Q: The target is a DUF5105 domain-containing protein from Eubacteriales, with this sequence: MGKWKRMLAAAAAAALLAALAGCQSTTKDATVYVKGELDATYLGTFDQAYIDVVHDMTEADAKKQYENNVEWEAEILVESWLPVDMPTDAVYDRAEEVVAKIYSHAKYTVADAEKLKSGDLAVEVTVSPIEVIPLLTEDFMEQSWYDLLEANGVTTQEQLDALSDEEYQALDEKYALALLDELEDLIDDLTYGEDQVIMLQLKKDSDGYYSLVETGWQKLDEVMIDYSGTYAK

The starting design is an 82-residue minibinder: GKEEILERIEELEEEIEELEEEMEAIREDLKEKIKTMDPKDARKLIRETRKELKALMVPVLRKIKSIEFLVINHLLGKNRIR

Predicted starting complex, target first:
Amino acid sequence: MGKWKRMLAAAAAAALLAALAGCQSTTKDATVYVKGELDATYLGTFDQAYIDVVHDMTEADAKKQYENNVEWEAEILVESWLPVDMPTDAVYDRAEEVVAKIYSHAKYTVADAEKLKSGDLAVEVTVSPIEVIPLLTEDFMEQSWYDLLEANGVTTQEQLDALSDEEYQALDEKYALALLDELEDLIDDLTYGEDQVIMLQLKKDSDGYYSLVETGWQKLDEVMIDYSGTYAK
Amino acid sequence: GKEEILERIEELEEEIEELEEEMEAIREDLKEKIKTMDPKDARKLIRETRKELKALMVPVLRKIKSIEFLVINHLLGKNRIR
């Protein structure tokens, strides 16, 4: 059989297989993929259906994705919300533990994927934002700081101003760790805010694989834990 | 693809630079204000300003997290479907 006939047959077979996959198996695979991505990223769970649909994924890869997500969210918690001035490694490590426990309550549903006219895939995700961080109020955090100072013999402004940087950092660390302990305790009182409907999109790359686009994912991640109470009922 | 993510990273680096300039201006303004304030009032303003600075960081930190997640998907060639 000539090379030309084999090349034409291969092209026709590839086109036929792509059409069938794109119509049914690709949309089912996209739903499984999105569900699995969320489960791996937020819950740290890795079922075989997800591993089977992703290209070149191992359970070790999925675990690293989870650990990376927790580490970044802990960075956000400490750097953007927690009232700590000089965060130490111990504070970041404790924040990771608390974030992992909060994420274990992640609540979402994944709709059946749909194929867009562009050939891209769309998957609707409904997220129930976690309401726990707003329970740790500013008034409580402020009182906790002054209680800590008093417990350590710092009861006047002159005494506070006289602390060395090292002494201040030690109190700042104790304060941050105590707040993270209280946040962990408040997880027993966790609720969920108003459901947020997020459209995720998978775009076909030039090498033929589909991957998530930034649009939608950032918003989904942003609403998973409601820091401000914006979505509280 | 890769080029879109790299362009987005460059845009984010510029956004971070602008944020750092804004935060520095806020810190310098705070330093000037507290020079003439009663210590108790100055301490309250310092805490309020710190909270404001942290809130300004939130959108940028979220963007960084999101881009790092997508870099894994696109540049490492994993977490994709065929």
């Amino acid at each position: 059989m000539g090379k030309w006939k084999r090349m034409l047959a291969a092209a026709a077979a590839a086109a036929l297989l792509a059409a069938l996959a794109g119509c049914q198996s690709t949309t089912k695979d996209a739903t499984v993929y999105v569900k699995g991505e969320l489960d791996a990223t937020y819950l740290g769970t890795f079922d075989q259906a997800y591993i089977d649909v992703v290209h070149d994924m191992t359970e070790a890869d999925a675990k690293k994705q989870y650990e990376n997500n927790v580490e970044w969210e802990a960075e956000i918690l400490v750097e953007s919300w927690l009232p700590v001035d000089m965060p130490t490694d111990a504070v970041y490590d404790r924040a990771e533990e608390v974030v992992a426990k909060i994420y274990s309550h992640a609540k979402y549903t994944v709709a059946d994927a749909e194929k867009l006219k562009s050939g891209d895939l769309a998957v609707e995700v409904t997220v129930s934002p976690i309401e726990v961080i707003p329970l740790l109020t500013e008034d409580f955090m402020e009182q906790s700081w002054y209680d800590l100072l008093e417990a350590n013999g710092v009861t006047t402004q002159e005494q506070l101003d006289a602390l060395s940087d090292e002494e201040y950092q030690a109190l700042d660390e104790k304060y941050a760790l105590a707040l993270l302990d209280e946040l962990e305790d408040l997880i027993d009182d966790l609720t969920y805010g108003e459901d947020q409907v997020i459209m995720l999109q998978l775009k076909k790359d030039s090498d033929g694989y589909y991957s998530l686009v930034e649009t939608g994912w950032q918003k989904l991640d942003e609403v998973m834990i409601d820091y401000s109470g914006t979505y509280a009922k | 693809g890769k080029e879109e993510i790299l362009e987005r990273i460059e845009e984010l680096e510029e956004e971070i630079e602008e944020l750092e300039e804004e935060m520095e201006a806020i810190r310098e303004d705070l330093k000037e204000k507290i020079k003439t304030m009663d210590p108790k009032d100055a301490r309250k303003l310092i805490r309020e300003t710190r909270k404001e600075l942290k809130a300004l960081m939130v959108p940028v930190l979220r963007k960084i997290k999101s881009i790092e997640f997508l870099v894994i998907n696109h540049l490492l060639g994993k977490n994709r479907i065929r």

How does it sit on the target?

A: The binder's second helix lies along a largely acidic surface. Its R62 and K65 form salt bridges with target E73 and D221, its K54 hydrogen-bonds to the target backbone, and its V58, L61 and I64 cover target S80, I76 and W72. The binder's tail loop tucks I81 against target Y33, V53 and Y210. These structures and all mutation effects come from computation, not experiment.

Q: What does R82K do at the tip of the tail?

A: Predicted binding is about the same. Arginine rests against target Y209, whereas lysine keeps the charge and meets target C23. The Y209 contact appears dispensable at this position.

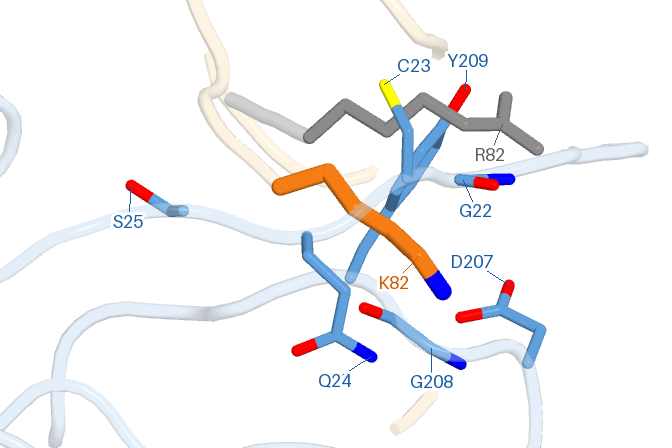
R82K near target C23 and Y209, with the old side chain gray, the new one orange and target residues blue. Here and below, any dashes link polar atoms that lie close in one sampled model; only those that persist from model to model count as bonds in the text.

Q: And N79W, in the same loop?

A: It makes no real difference to predicted binding. Asparagine touches target M57 and hydrogen-bonds to target Q65 and, through its backbone, Y33. Tryptophan simply lies against Y33, perhaps repaying the lost polar bonds with aromatic contact.

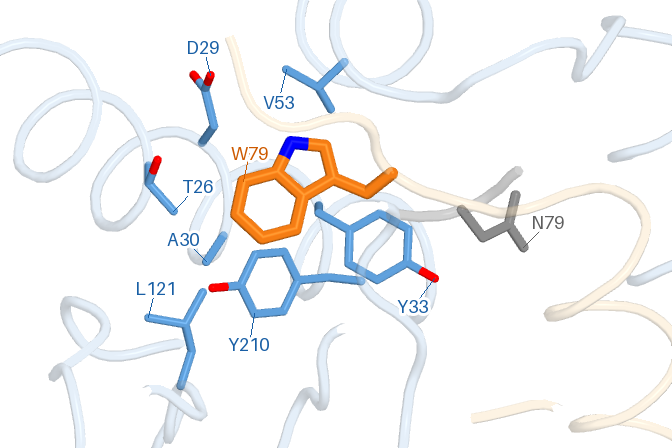
N79W near target A30, Y33 and Y210, with the old binder overlaid on the new pose.

Q: What about K51R, on the second helix?

A: Predicted binding holds level. The salt bridge to target E138 is lost, as arginine only grazes that residue. Binder K54 meanwhile adds contacts with target E79 and V84, which may compensate.

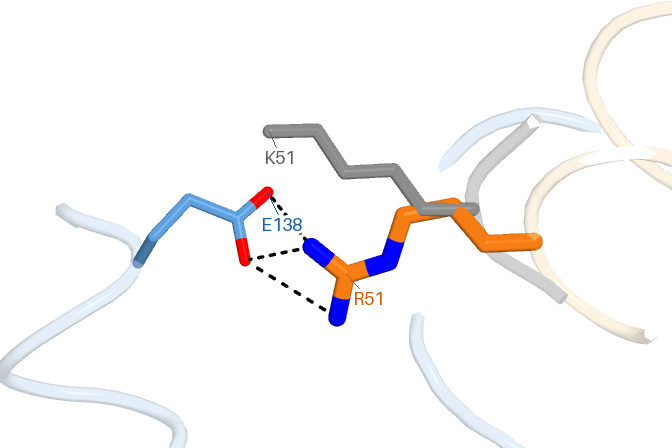
K51R beside target E138.

Q: Next door, how does R50Y fare?

A: This variant is predicted to bind much like the start. Arginine pairs with target D85, while tyrosine finds no stable partner, suggesting that this salt bridge contributes little.

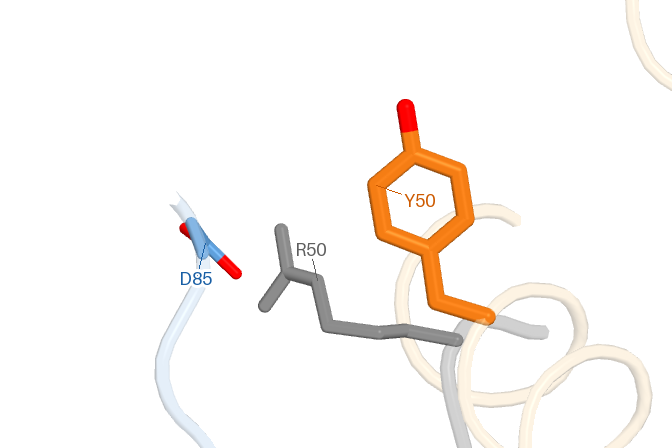
R50Y beside target D85.

Q: What happens with V58N+L61V, midway along that helix?

A: Predicted binding is essentially unchanged, so the start remains the best design so far. Asparagine touches target S80 as valine does. The shorter side chain at 61 keeps target I76 and also meets W4 and W72, with no evident benefit to the pair.

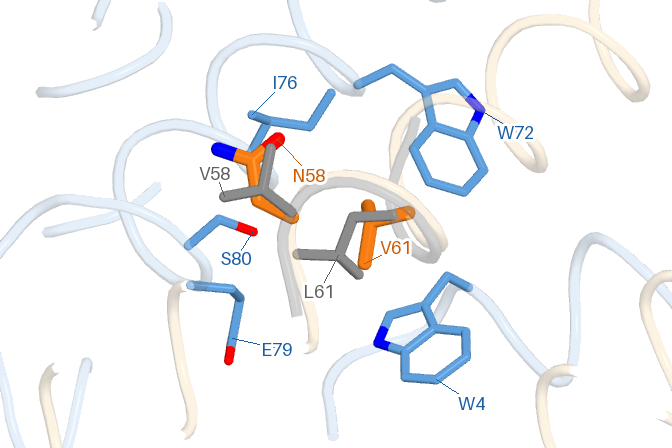
V58N+L61V among target W4, W72, I76 and S80.

Q: And V58Y?

A: Predicted binding is much stronger, and this becomes the best design so far. Valine reaches only target S80, but tyrosine spans I76, S80 and Y227. Its broad ring probably covers surface that valine and asparagine are too small to reach. Hydrogen bonds from binder K54 and N79 also rearrange. Y58 is carried forward.

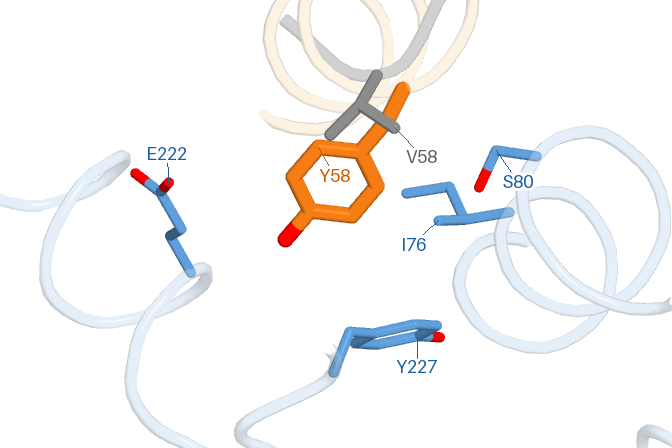
V58Y with target I76, S80, E222 and Y227.

Q: With Y58 in place, what does R80L do in the tail?

A: It leaves predicted binding about where it is. Arginine forms salt bridges with target D205 and D207 and a backbone bond with H55. Leucine instead settles against target D29, A30, Y33 and V53, bonding through its backbone to Y210. The loop seems able to exchange a charged site for a more hydrophobic one.

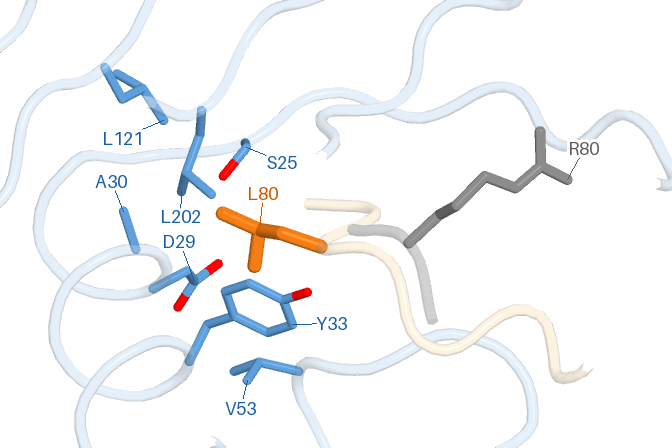
R80L among target D29, A30, Y33 and V53.

Q: How about R8L+R80M, which also alters the first helix?

A: There is no clear change in predicted binding. Binder L8 still touches target E214 but cannot form arginine's salt bridge. Binder M80 gives up the target aspartates for S25, Y33 and Y210. Neither arginine looks essential, though new hydrogen bonds from binder K54 and N73 may offset the losses.

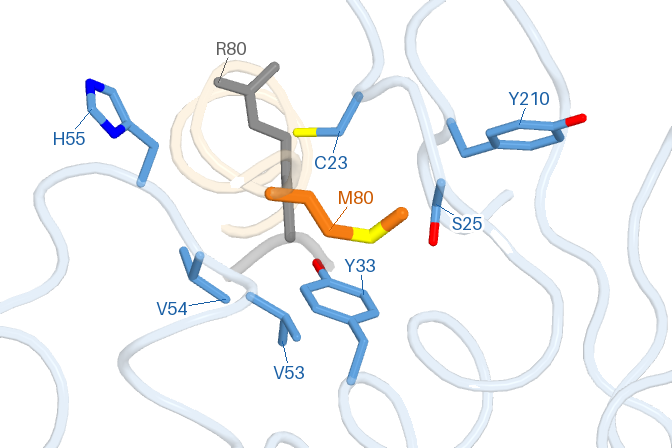
R80M near target S25, Y33 and Y210, with the old binder superposed on the new pose.

Q: What comes of Y58I+R62Q, on the second helix?

A: Much weaker predicted binding, so neither mutation is kept. Isoleucine retains target S80 but loses I76 and Y227. Glutamine retains target E222 but loses I76 and the salt bridges to E73 and D221. Removing the ring probably matters, given V58Y, but the cost of removing the charge cannot be separated from it.

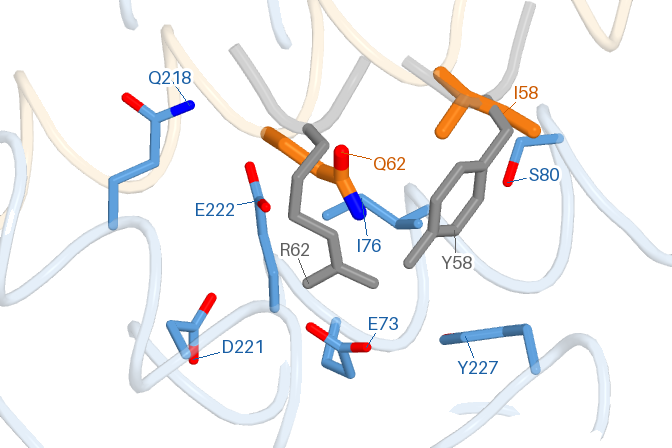
Y58I+R62Q with target E73, I76, S80, D221, E222 and Y227.

Q: Further along the helix, what about L70M?

A: Predicted binding stays comparable. Leucine lies against target V213 and E214, and the more flexible methionine against L212, E214 and W217. Either hydrophobic side chain seems adequate.

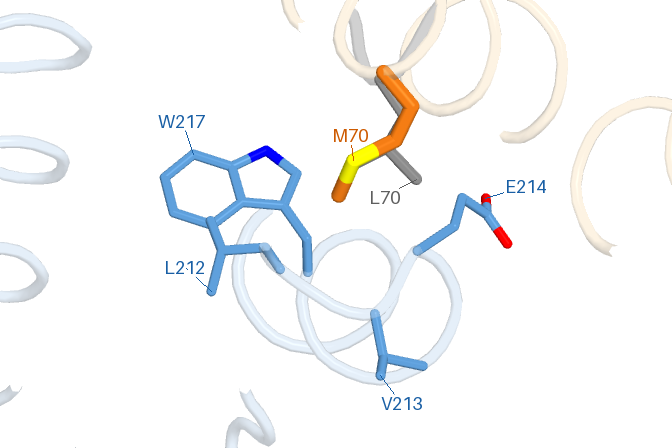
L70M beside target L212, V213, E214 and W217.

Q: And R43W+K51H, toward the helix's beginning?

A: Together they have little effect on predicted binding. Arginine only skims target Y146 and Q157, whereas tryptophan rests on Q157 and L160. Histidine gives up lysine's salt bridge with target E138 and touches P83. The mutations could cancel, or both could be unimportant.

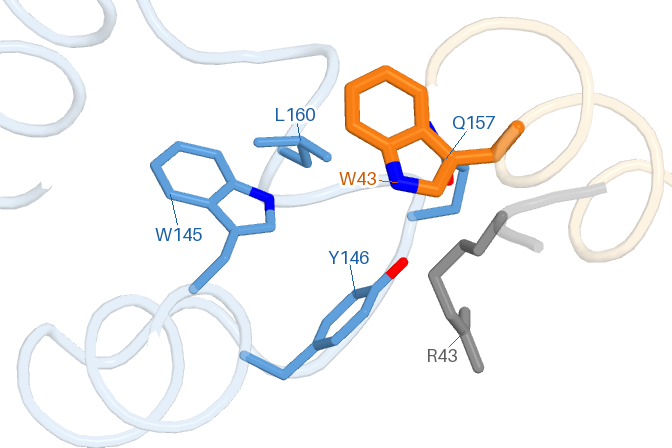
R43W near target W145, Y146, Q157 and L160.

Q: What does R8K+E68F do, with a mutation in each helix?

A: Predicted binding is neither stronger nor weaker to any clear degree. Position 8 loses its salt bridge and most of its contact with target E214. At 68, glutamate hydrogen-bonds to target W72, while phenylalanine lacks that bond but lies against target M7, N68 and W72. Adding a ring does not guarantee a gain.

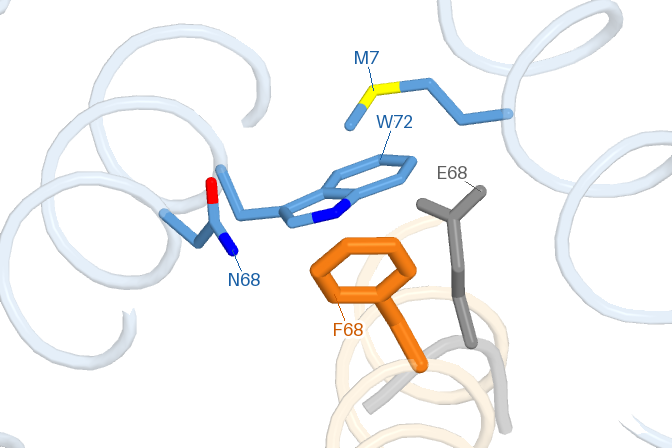
E68F with target M7, N68 and W72.

Q: How does A55L compare, a helical turn from binder Y58?

A: It matches the V58Y design in predicted binding. Both alanine and leucine merely brush target S80, so the added bulk appears to go unused.

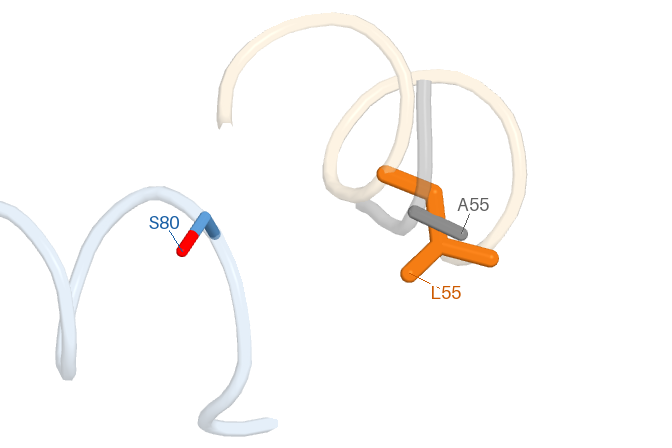
A55L beside target S80.

Q: What about I64K+H74K, both on the second helix?

A: The pair gives stronger predicted binding and joins Y58 in the best design so far. Binder K64 lies on target W72 as isoleucine does, and lysine can suit an aromatic face through both its hydrocarbon stem and its charge. In the V58Y design, binder H74 hydrogen-bonds to target Y33 and touches L212, whereas K74 bonds to target S211 and the backbone of S211 and L212. Elsewhere, binder M57 and L61 gain contacts, while K65 loses some, including its salt bridge to target E73. This variant alone cannot assign the credit.

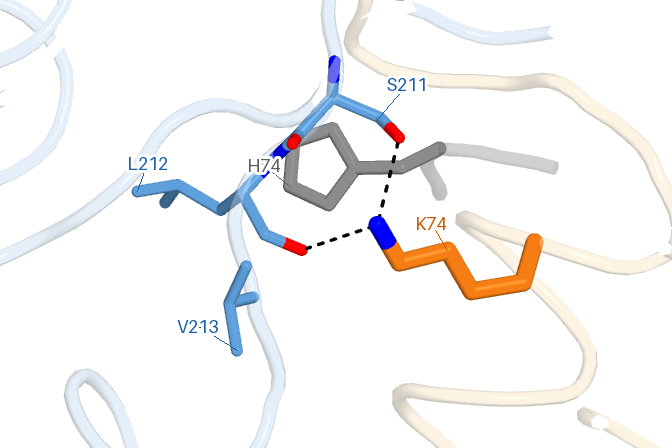
H74K near target S211, L212 and V213, with the old binder overlaid on the new pose.

Q: From there, what does R8L+K65S do across the two helices?

A: Predicted binding becomes far weaker, and the pair is dropped. Binder K65 hydrogen-bonds to target N69, lies on W72 and pairs with D221, while the short serine hardly reaches the target. Binder L8 loses the salt bridge to target E214, and the whole pose shifts. Since R8L is tolerated alongside R80M, K65S is the likelier cause, although it is not tested alone.

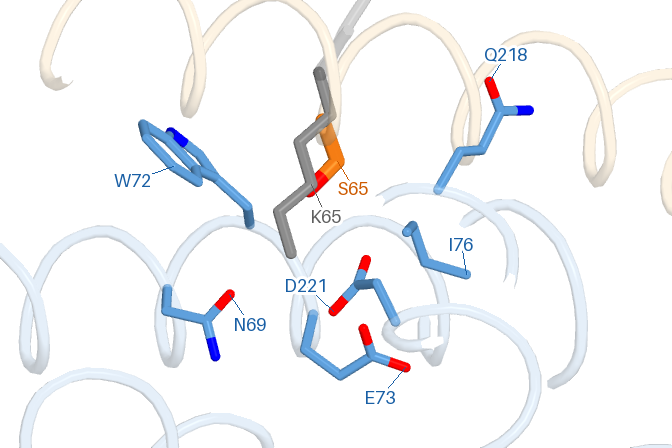
K65S among target N69, W72, I76 and D221.

Q: And K74H, putting histidine back near the helix's end?

A: Predicted binding is little changed, so K74 stays. Histidine still touches target S211 and bonds to the L212 backbone, but lacks lysine's hydrogen bonds to S211. Those bonds therefore seem to add little. That points toward I64K in the paired gain, though its contact with target W72 does not by itself explain why.

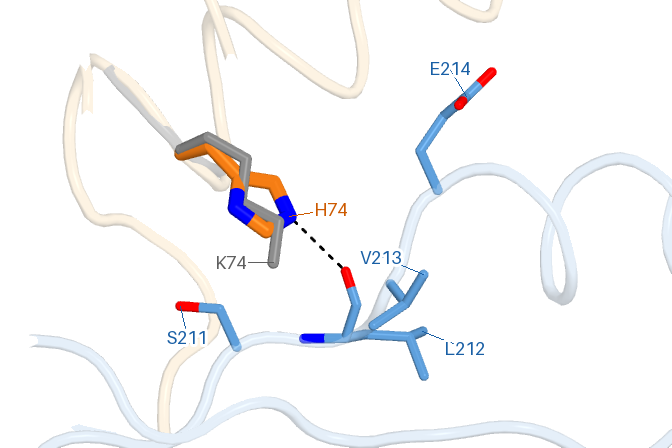
K74H beside target S211, L212, V213 and E214.

Q: Which design ranks best overall?

A: V58Y+I64K+H74K, with a confidently modelled interface and far stronger predicted binding than the start. Its sequence is: GKEEILERIEELEEEIEELEEEMEAIREDLKEKIKTMDPKDARKLIRETRKELKALMYPVLRKKKSIEFLVINKLLGKNRIR

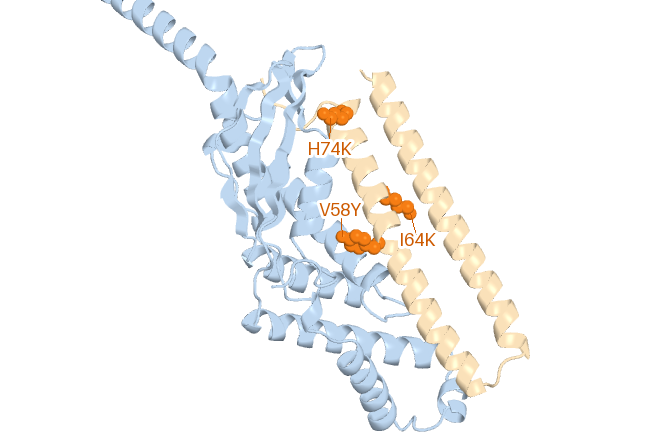
The whole complex, with the target pale blue, the binder pale orange and the V58Y+I64K+H74K side chains as orange spheres.

Q: What does this target want from a binder?

A: The predictions favor a second helix that combines aromatic coverage with long, positively charged side chains. The clearest preference is tyrosine at binder 58, spanning target I76, S80 and Y227. Paired mutations also support R62 facing target E73 and D221, K65 reaching target N69 and D221, and K64 over target W72. Either lysine or histidine serves at 74. Binder K54, which bonds to the target backbone, and the hydrophobic F69 and I81 look like anchors, but no variant tests them.

The predictions argue against shrinking Y58 while neutralizing R62, and against shortening K65, at least alongside R8L. The mutations at binder 43, 50, 51, 55, 68, 70, 79, 80 and 82 show little net effect, so the priority is reach and matching charge between positions 58 and 65.